The starting design is a nanobody set against an NlpC/P60 domain-containing protein from Hyphomicrobiales. All structures and outcomes here are computed, and none has been tested experimentally.

Target: MMIEVSPAEASPGALVLFRMKPRAIAKHVGILTEPGAFLHAYERLGVIEEPLTQSWRRRIAFAFLFPQR

Starting nanobody: QVQLVESGGGLVQPGGSLRLSCAASGFTFSDYFMNWYRQVPGQGLEWVTSIDAKGNTFYADSVKGRFTVSRDNPKSTVSLQMNSLKPEDTGVYYCMALQLEGDPNFHWGQGTQVTVSS

The predicted pose of the binder on its target:
């Protein structure tokens, strides 16, 4: 169903899992929306769109593209 | 158990409108982040729009101002109103439900074909 790609190869539409602390399980989910932006849940605000800064990029542990059906 | 069923696709002329629906069952719909993706044959899936549990909406630049996503939690449906359709909007439209809390999980629908052609 999903095809795992390297974090560097993630493109808009990809599902990403962030590792929020060193050695933590990567379970924080986001969706890349455009070059340099992503959606994710933020505390009690619901989903927000944020710039995909280098700090966020470095936290990406896994990235997935959805294959053709 | 879990099921997402898209409907409302069809053939429409450029400039026309369509309304897609995605009916959900087998999970607590109101807690899910709902997404529409589309696929042009031979290419990967393109993210189109999303709506979260609180009703916040997000759109790809290519559809902003033309598409409107909405949800009806009592009916467990998400809808996509597509106006001012263009040939480049042609594709199979998929509904995707994403669980953001707890362990990550997602579900896909089967897709509905949208064709925009003269």
């Amino acid at each position: 169903m999903m095809i795992e790609v390297s974090p560097a190869e993630a493109s808009p539409g990809a599902l990403v899992l962030f590792r929020m602390k060193p050695r933590a399980i990567a379970k924080h989910v986001g969706i890349l929306t455009e070059p340099g932006a992503f959606l994710h849940a933020y505390e009690r605000l619901g989903v927000i769109e944020e710039p995909l800064t280098q700090s966020w990029r470095r936290r990406i542990a896994f990235a997935f593209l959805f294959p053709q059906r | 158990q879990v099921q997402l069923v898209e409907s409302g696709g069809g053939l429409v002329q450029p400039g026309g409108s369509l309304r897609l629906s995605c009916a959900a069952s087998g999970f607590t719909f109101s807690d899910y982040f709902m997404n529409w993706y589309r696929q042009v044959p031979g290419q990967g899936l393109e993210w189109v729009t999303s709506i979260d549990a609180k009703g916040n909406t997000f759109y790809a630049d290519s559809v902003k101002g033309r598409f409107t996503v909405s949800r009806d939690n009592p009916k467990s449906t998400v809808s996509l109103q597509m106006n001012s359709l263009k040939p480049e909007d042609t594709g199979v439209y998929y509904c995707m439900a994403l669980q953001l809390e707890g362990d990550p999980n997602f579900h896909w629908g089967q897709g509905t074909q949208v064709t925009v052609s003269s």

Numbering runs sequentially along each chain, not by an antibody scheme. All mutations are in the binder, and target residues are labelled as such.

The nanobody meets a largely hydrophobic set of target strands with both its binding loops (CDRs) and its framework. F33 in CDR1 and F58 in CDR2 rest on target L39 and V47, while D52 and K54 hydrogen-bond to the target backbone. In CDR3, L98, L100 and P104 gather around target V29. Framework Y37, L45 and W108 meet target F66. This design is the current lead at the outset.

## Step 1: F58N/G102D

F58 lies across target L39, V47, I48 and E49, and G102 grazes target K27. Relative to the current lead, is F58N/G102D a tighter or a looser binder?

Prediction: Much looser. No reliable pose emerges. A small polar asparagine probably cannot replace the ring's hydrophobic cover, though losing glycine's flexibility may also matter.

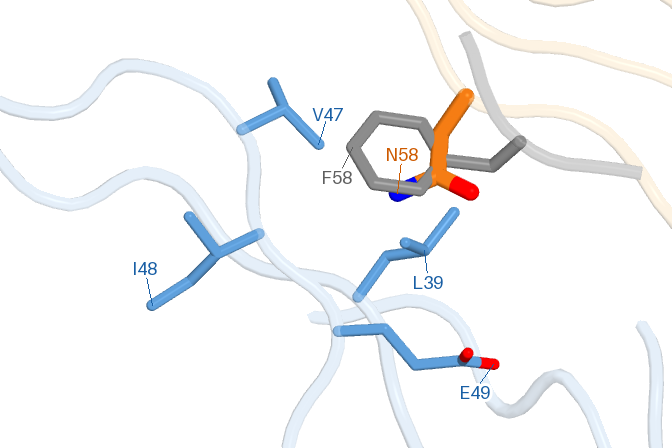
F58N beside target L39, V47, I48 and E49, with the old side chain gray, the new one orange and target residues blue. Throughout, dashed lines are the polar contacts of just the one model drawn; the description keeps to bonds found in a majority of the models.

## Step 2: F33L/L100M/E101L

F33 touches target I31, L39 and V47, L100 touches target V29 and A41, and E101 has no stable partner. Would F33L/L100M/E101L make the binder better?

Prediction: Probably, yes, and it becomes the current lead. L33 keeps only target V47, but M100 adds target G30 and H40, and L101 reaches target A41. Wider nonpolar coverage by CDR3 may explain the gain, though the three mutations are not separated here.

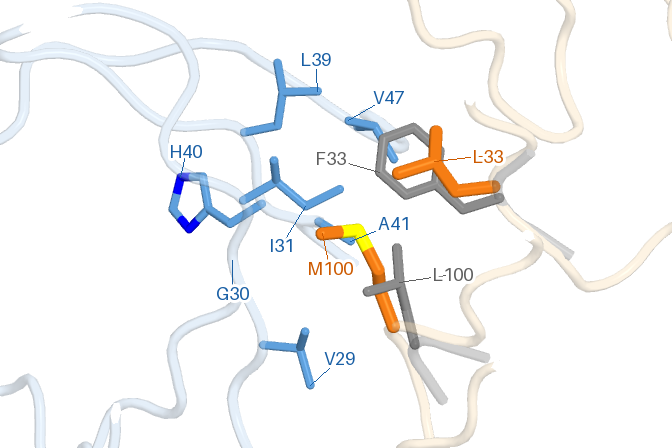
L100M and F33L with target V29, G30, I31, L39, H40, A41 and V47.

## Step 3: L33F/N56R/F58W

L33 rests on target V47, N56 brushes it, and F58 spans target L39 and V47 through E49. After L33F/N56R/F58W, does the binder bind more or less avidly?

Prediction: Less avidly, it seems. F33 regains target I31 and L39, and R56 hydrogen-bonds to the target V47 backbone. However, W58 misses target I48, and both D52 and K54 lose their hydrogen bonds to the target. The added bulk may displace CDR2.

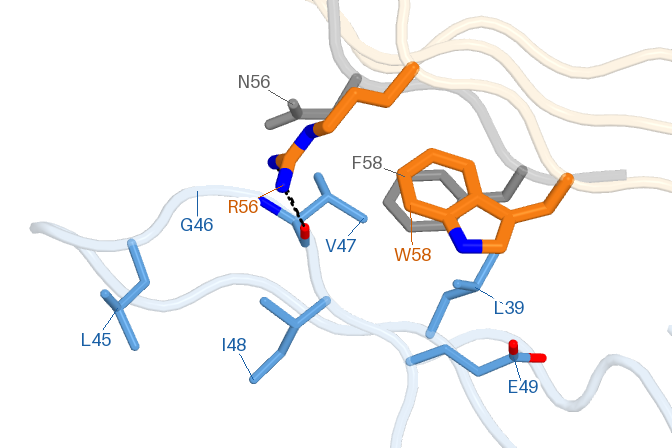
F58W and N56R near target L39 and L45 through E49.

## Step 4: N35M/F58G/D103E

N35 skims target I31, F58 covers the patch around target V47, and D103 has no lasting contact in the current lead. Is N35M/F58G/D103E an upgrade for binding?

Prediction: No, it's a large downgrade, with no dependable pose. Glycine removes the side chain at 58 altogether, a plausible cause, but the other mutations could contribute.

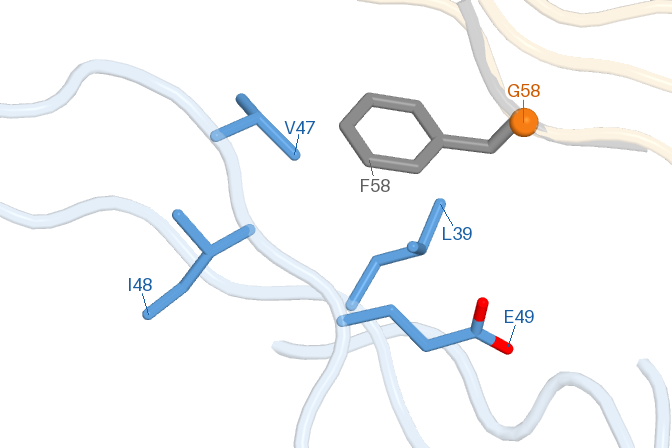
F58G laid onto the earlier design's pose, with target L39, V47, I48 and E49.

## Step 5: N35A/D103H/F106H

N35 and D103 offer little direct contact, while F106 leans on target M2. Is N35A/D103H/F106H tighter or looser than the current lead?

Prediction: Looser. A35 and H103 find no steady partners. H106 shifts to target L15, which L98 lets go, and Y37 loses target F66. A more polar ring may suit this greasy area poorly, although its effect is not isolated.

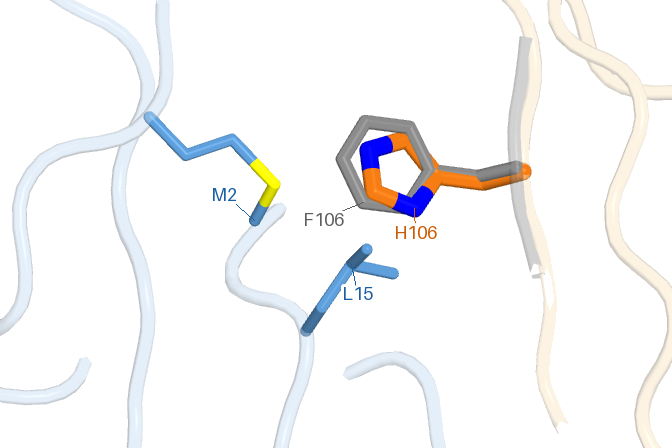
F106H with target M2 and L15.

## Step 6: L33V/A53G

L33 touches target V47, and A53 has no regular contact. Would L33V/A53G improve the binder?

Prediction: Probably, yes, and both mutations are carried forward. V33 keeps target V47, and G53 still has no partner. Elsewhere, M100 trades target G30 for I31 and L39, and P104 reaches target L17. A smaller residue at 33 may leave room for methionine to fill the space F33 once covered, and glycine may help CDR2 settle.

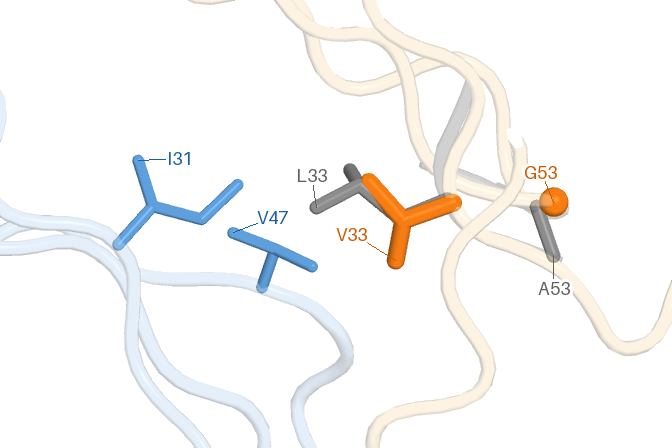
L33V and A53G with target I31 and V47.

## Step 7: M100L

M100 now contacts target V29, I31, L39, H40 and A41. After M100L, is binding more or less avid?

Prediction: Far less avid, it seems. Leucine holds target V29, H40 and A41 but falls short of I31 and L39. New framework contacts with target R69 do not compensate. This lone mutation suggests that methionine's longer, unbranched chain reaches hydrophobic surface that leucine cannot.

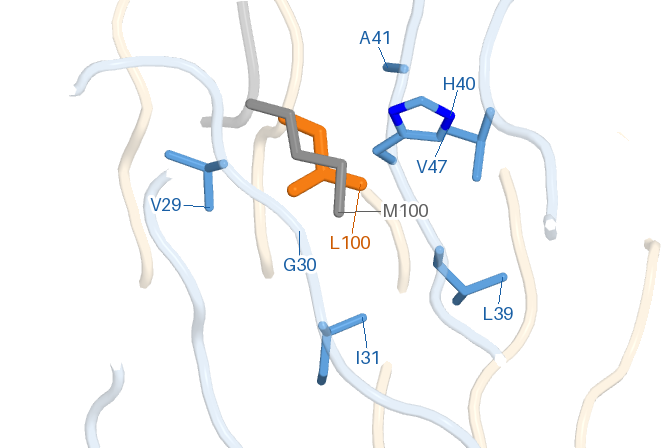
M100L among target V29, G30, I31, L39, H40, A41 and V47.

## Step 8: N105P

N105, in CDR3, has no steady contact with the target. Is N105P an upgrade over the current lead?

Prediction: No, it's a steep downgrade, and the complex cannot be modelled with confidence. Lost side-chain contacts cannot explain this. A second proline directly after P104 may force the loop out of its binding shape.

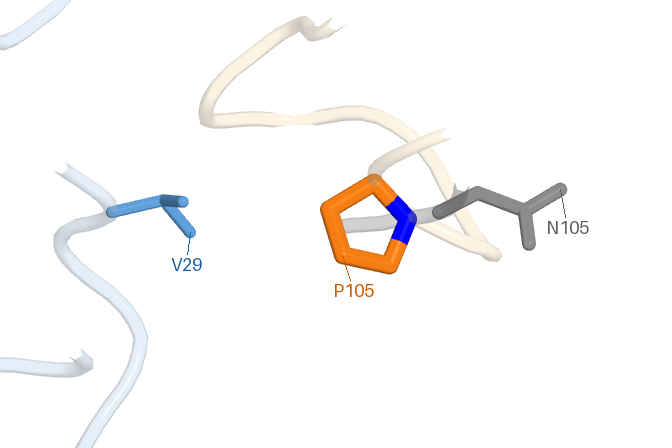
N105P with target V29.

## Step 9: F106W

In the current lead, F106 sits against target M2 and L15. Is the F106W variant a tighter or a looser binder?

Prediction: Neither; affinity looks about the same, so the current lead stays. W106 touches the same residues, while the framework gains some contacts and loses others around target F66 through R69. The larger ring appears to fit without adding anything useful.

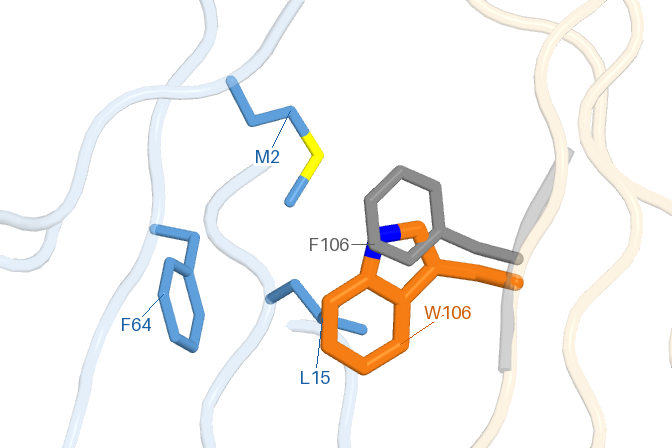
F106W with target M2, L15 and F64.

## Step 10: K54R/L101H/F106Y

K54 hydrogen-bonds to the target R44 backbone, L101 lies along target A41, Y42 and E43, and F106 meets target M2 and L15. Would K54R/L101H/F106Y make the binder better?

Prediction: Probably not; it looks worse. R54 preserves the hydrogen bond, but H101 keeps only target A41 and Y106 only target M2. V33 and M100 also lose target V47 and L39, respectively. Poorer packing by the more polar rings is a possible cause, with no single mutation shown responsible.

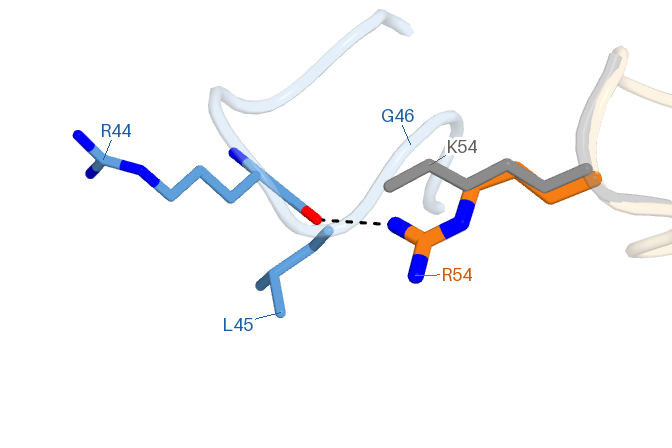
K54R with target R44, L45 and G46.

## Step 11: L101Y

L101 covers target A41 through E43. After L101Y, does the binder hold the target more or less avidly?

Prediction: Less avidly, it seems. Tyrosine touches target E43 and R44 but leaves A41 and Y42, and P104 loses target L17. A compact aliphatic side chain apparently fits this strand end better than a long ring.

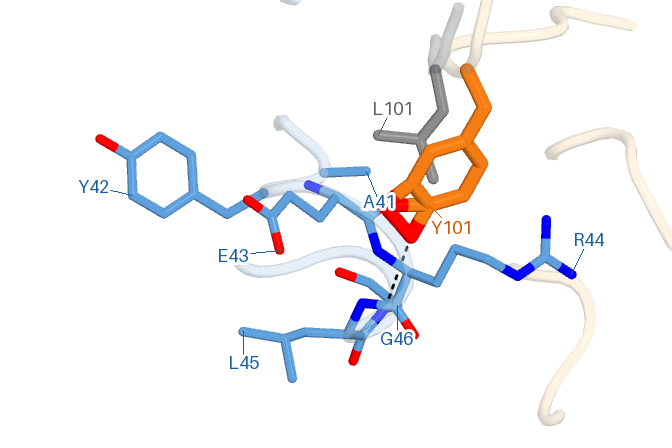
L101Y along target A41 through G46.

## Step 12: D52S/P104A

D52 touches target V47 and hydrogen-bonds to its backbone, while P104 contacts target L17 and V29. Is D52S/P104A an upgrade for binding?

Prediction: No, it's a downgrade. S52 still touches target V47 but makes no hydrogen bond, and A104 retains only target V29. K54's bond to target R44 and a salt bridge from D103 to target K27 also disappear. Either mutation could be loosening its loop.

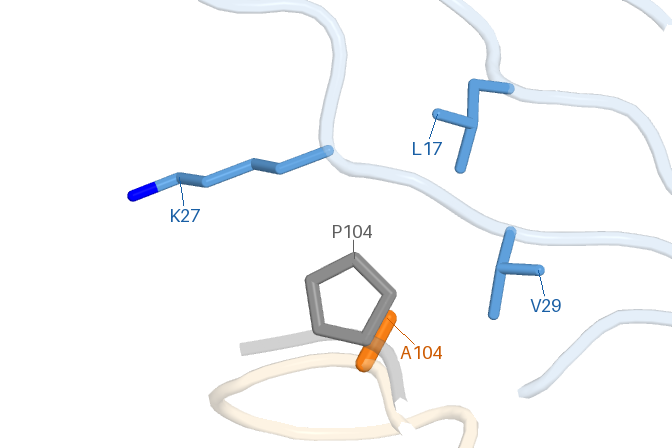
P104A with target L17, K27 and V29.

## Step 13: D52Y

D52 has both packing and a backbone hydrogen bond at target V47. Is D52Y tighter or looser than the current lead?

Prediction: Looser. Tyrosine lies on target G46 and V47 without that bond. N56 picks up a bond to target V47, but K54 again loses its bond to target R44. Since serine brings the same losses, aspartate probably helps position this part of CDR2.

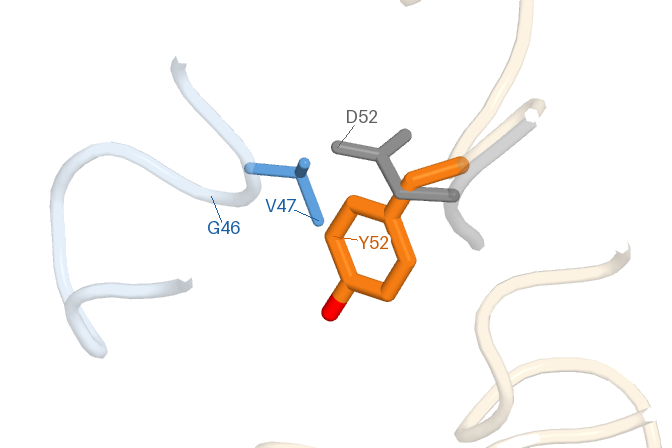
D52Y with target G46 and V47.

## Step 14: G53A/M100L/L101E

G53 has no steady partner, M100 spans target V29, I31 and L39 through A41, and L101 covers target A41 through E43. Would restoring the starting residues with G53A/M100L/L101E help?

Prediction: Probably not; it looks much worse. A53 makes no stable contact, L100 again misses target I31 and L39, and E101 keeps only target A41. M100L alone could account for a drop this large, though glutamate near target E43 may add charge repulsion.

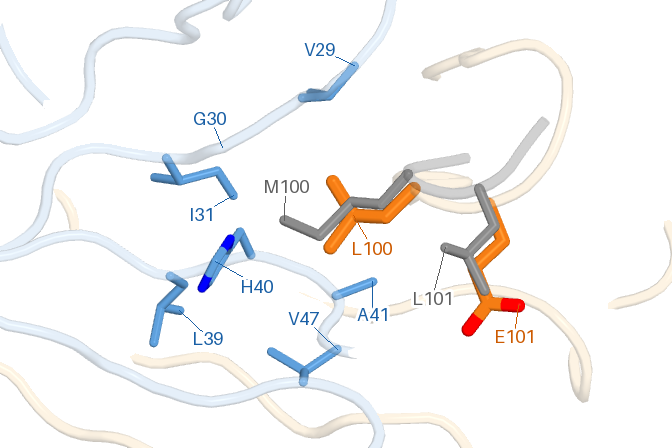
M100L and L101E with target V29, G30, I31, L39, H40, A41 and V47.

## Step 15: L98M/F106L

L98 nestles against target L15, V29 and I31, and F106 against target M2 and L15. After L98M/F106L, is binding more or less avid?

Prediction: Apparently neither; binding looks unchanged, and the pair is not kept. M98 has leucine's partners, while L106 only brushes target L15. New framework hydrogen bonds to the backbone of target F66 and P67 may offset M100 losing target L39 and P104 losing target L17.

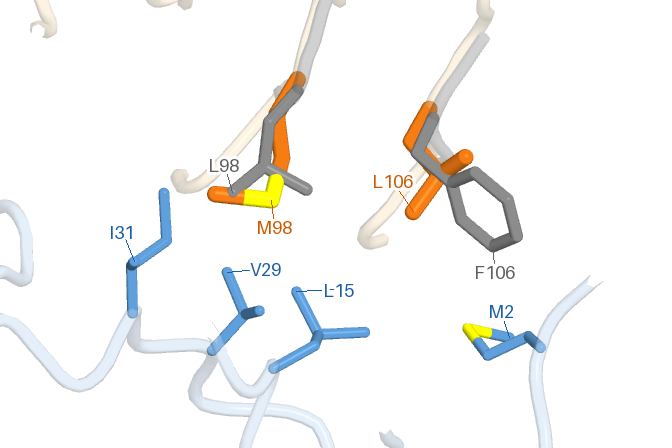
L98M and F106L with target M2, L15, V29 and I31.

## Step 16: F106L

The current lead still has F106 on target M2 and L15. Is F106L by itself an upgrade?

Prediction: Yes, it's an upgrade, and it becomes the current lead. L106 only grazes target M2 and F66, and P104 loses target L17, so the contacts do not explain the gain. A smaller nonpolar residue may let its neighbours settle. The comparison with step 15 suggests that L98M cancels this benefit.

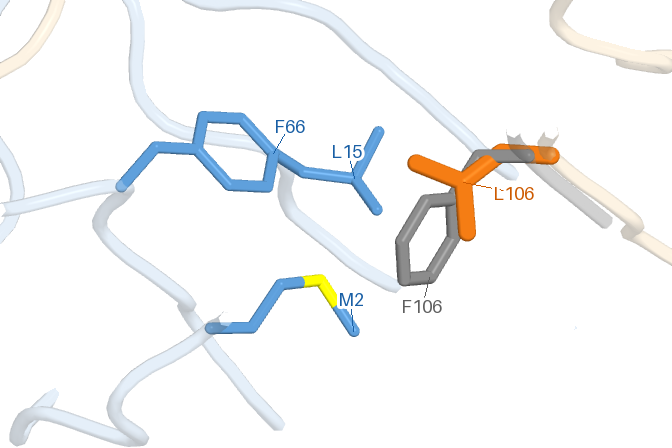
F106L with target M2, L15 and F66.

## Step 17: D52F/F58Y/L98I

D52 hydrogen-bonds to target V47, F58 covers target L39 and V47 through E49, and L98 meets target L15, V29 and I31. Is D52F/F58Y/L98I tighter or looser than the current lead?

Prediction: Much looser, with no trustworthy pose. Phenylalanine cannot make aspartate's side-chain hydrogen bond, and the added hydroxyl at 58 or altered branching at 98 could disturb packing. Their separate effects are unknown.

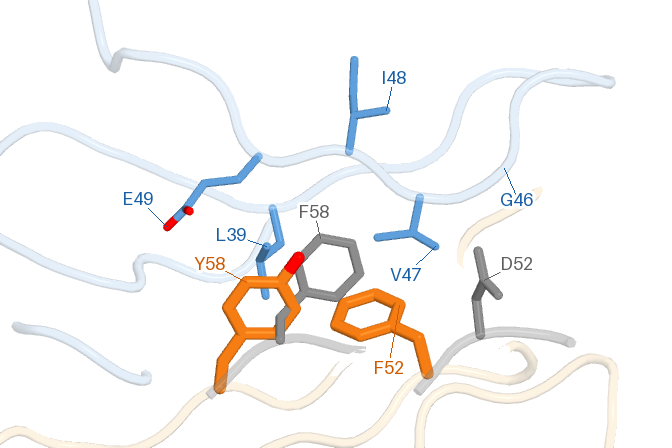
F58Y and D52F with target L39 and G46 through E49.

## The resulting design

The best design is the one from step 16, carrying F33V/A53G/L100M/E101L/F106L. It is predicted to bind far better than the start, through a confidently modelled interface.

Final nanobody: QVQLVESGGGLVQPGGSLRLSCAASGFTFSDYVMNWYRQVPGQGLEWVTSIDGKGNTFYADSVKGRFTVSRDNPKSTVSLQMNSLKPEDTGVYYCMALQMLGDPNLHWGQGTQVTVSS

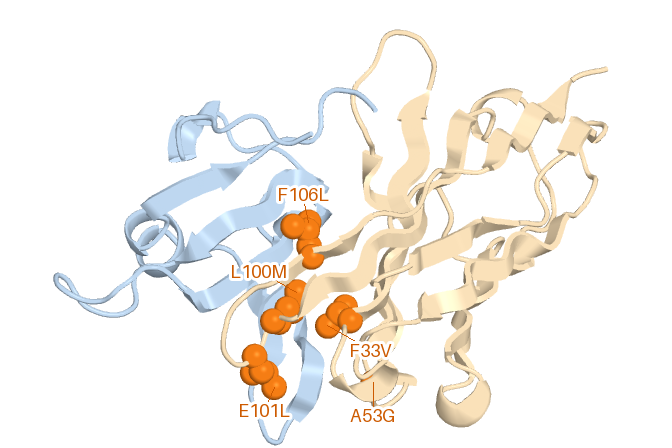
The whole final complex, with the target pale blue, the binder pale orange and side chains that differ from the start as orange spheres.

## What this target wants

The predictions favor close hydrophobic coverage of target V29, I31, L39 and A41. The clearest preference is for long, flexible methionine at binder position 100, flanked by leucines at 98 and 101. A small valine at 33, introduced together with G53, appears to leave it room. At 106, leucine is favored over aromatic rings despite making little contact.

In CDR2, they favor D52 and a basic residue at 54 for hydrogen bonds to the backbone of target V47 and R44, with F58 over target L39 and V47. Every variant replacing F58 fares worse, though each carries other mutations. Framework Y37, Q39, L45, W47, Y94 and W108 complete the interface, and no step tests replacing them.

The predictions argue against leucine at 100, tyrosine at 52 or 101, and proline at 105. More tentatively, they disfavor polar rings at 106, added bulk at 33 and the loss of P104.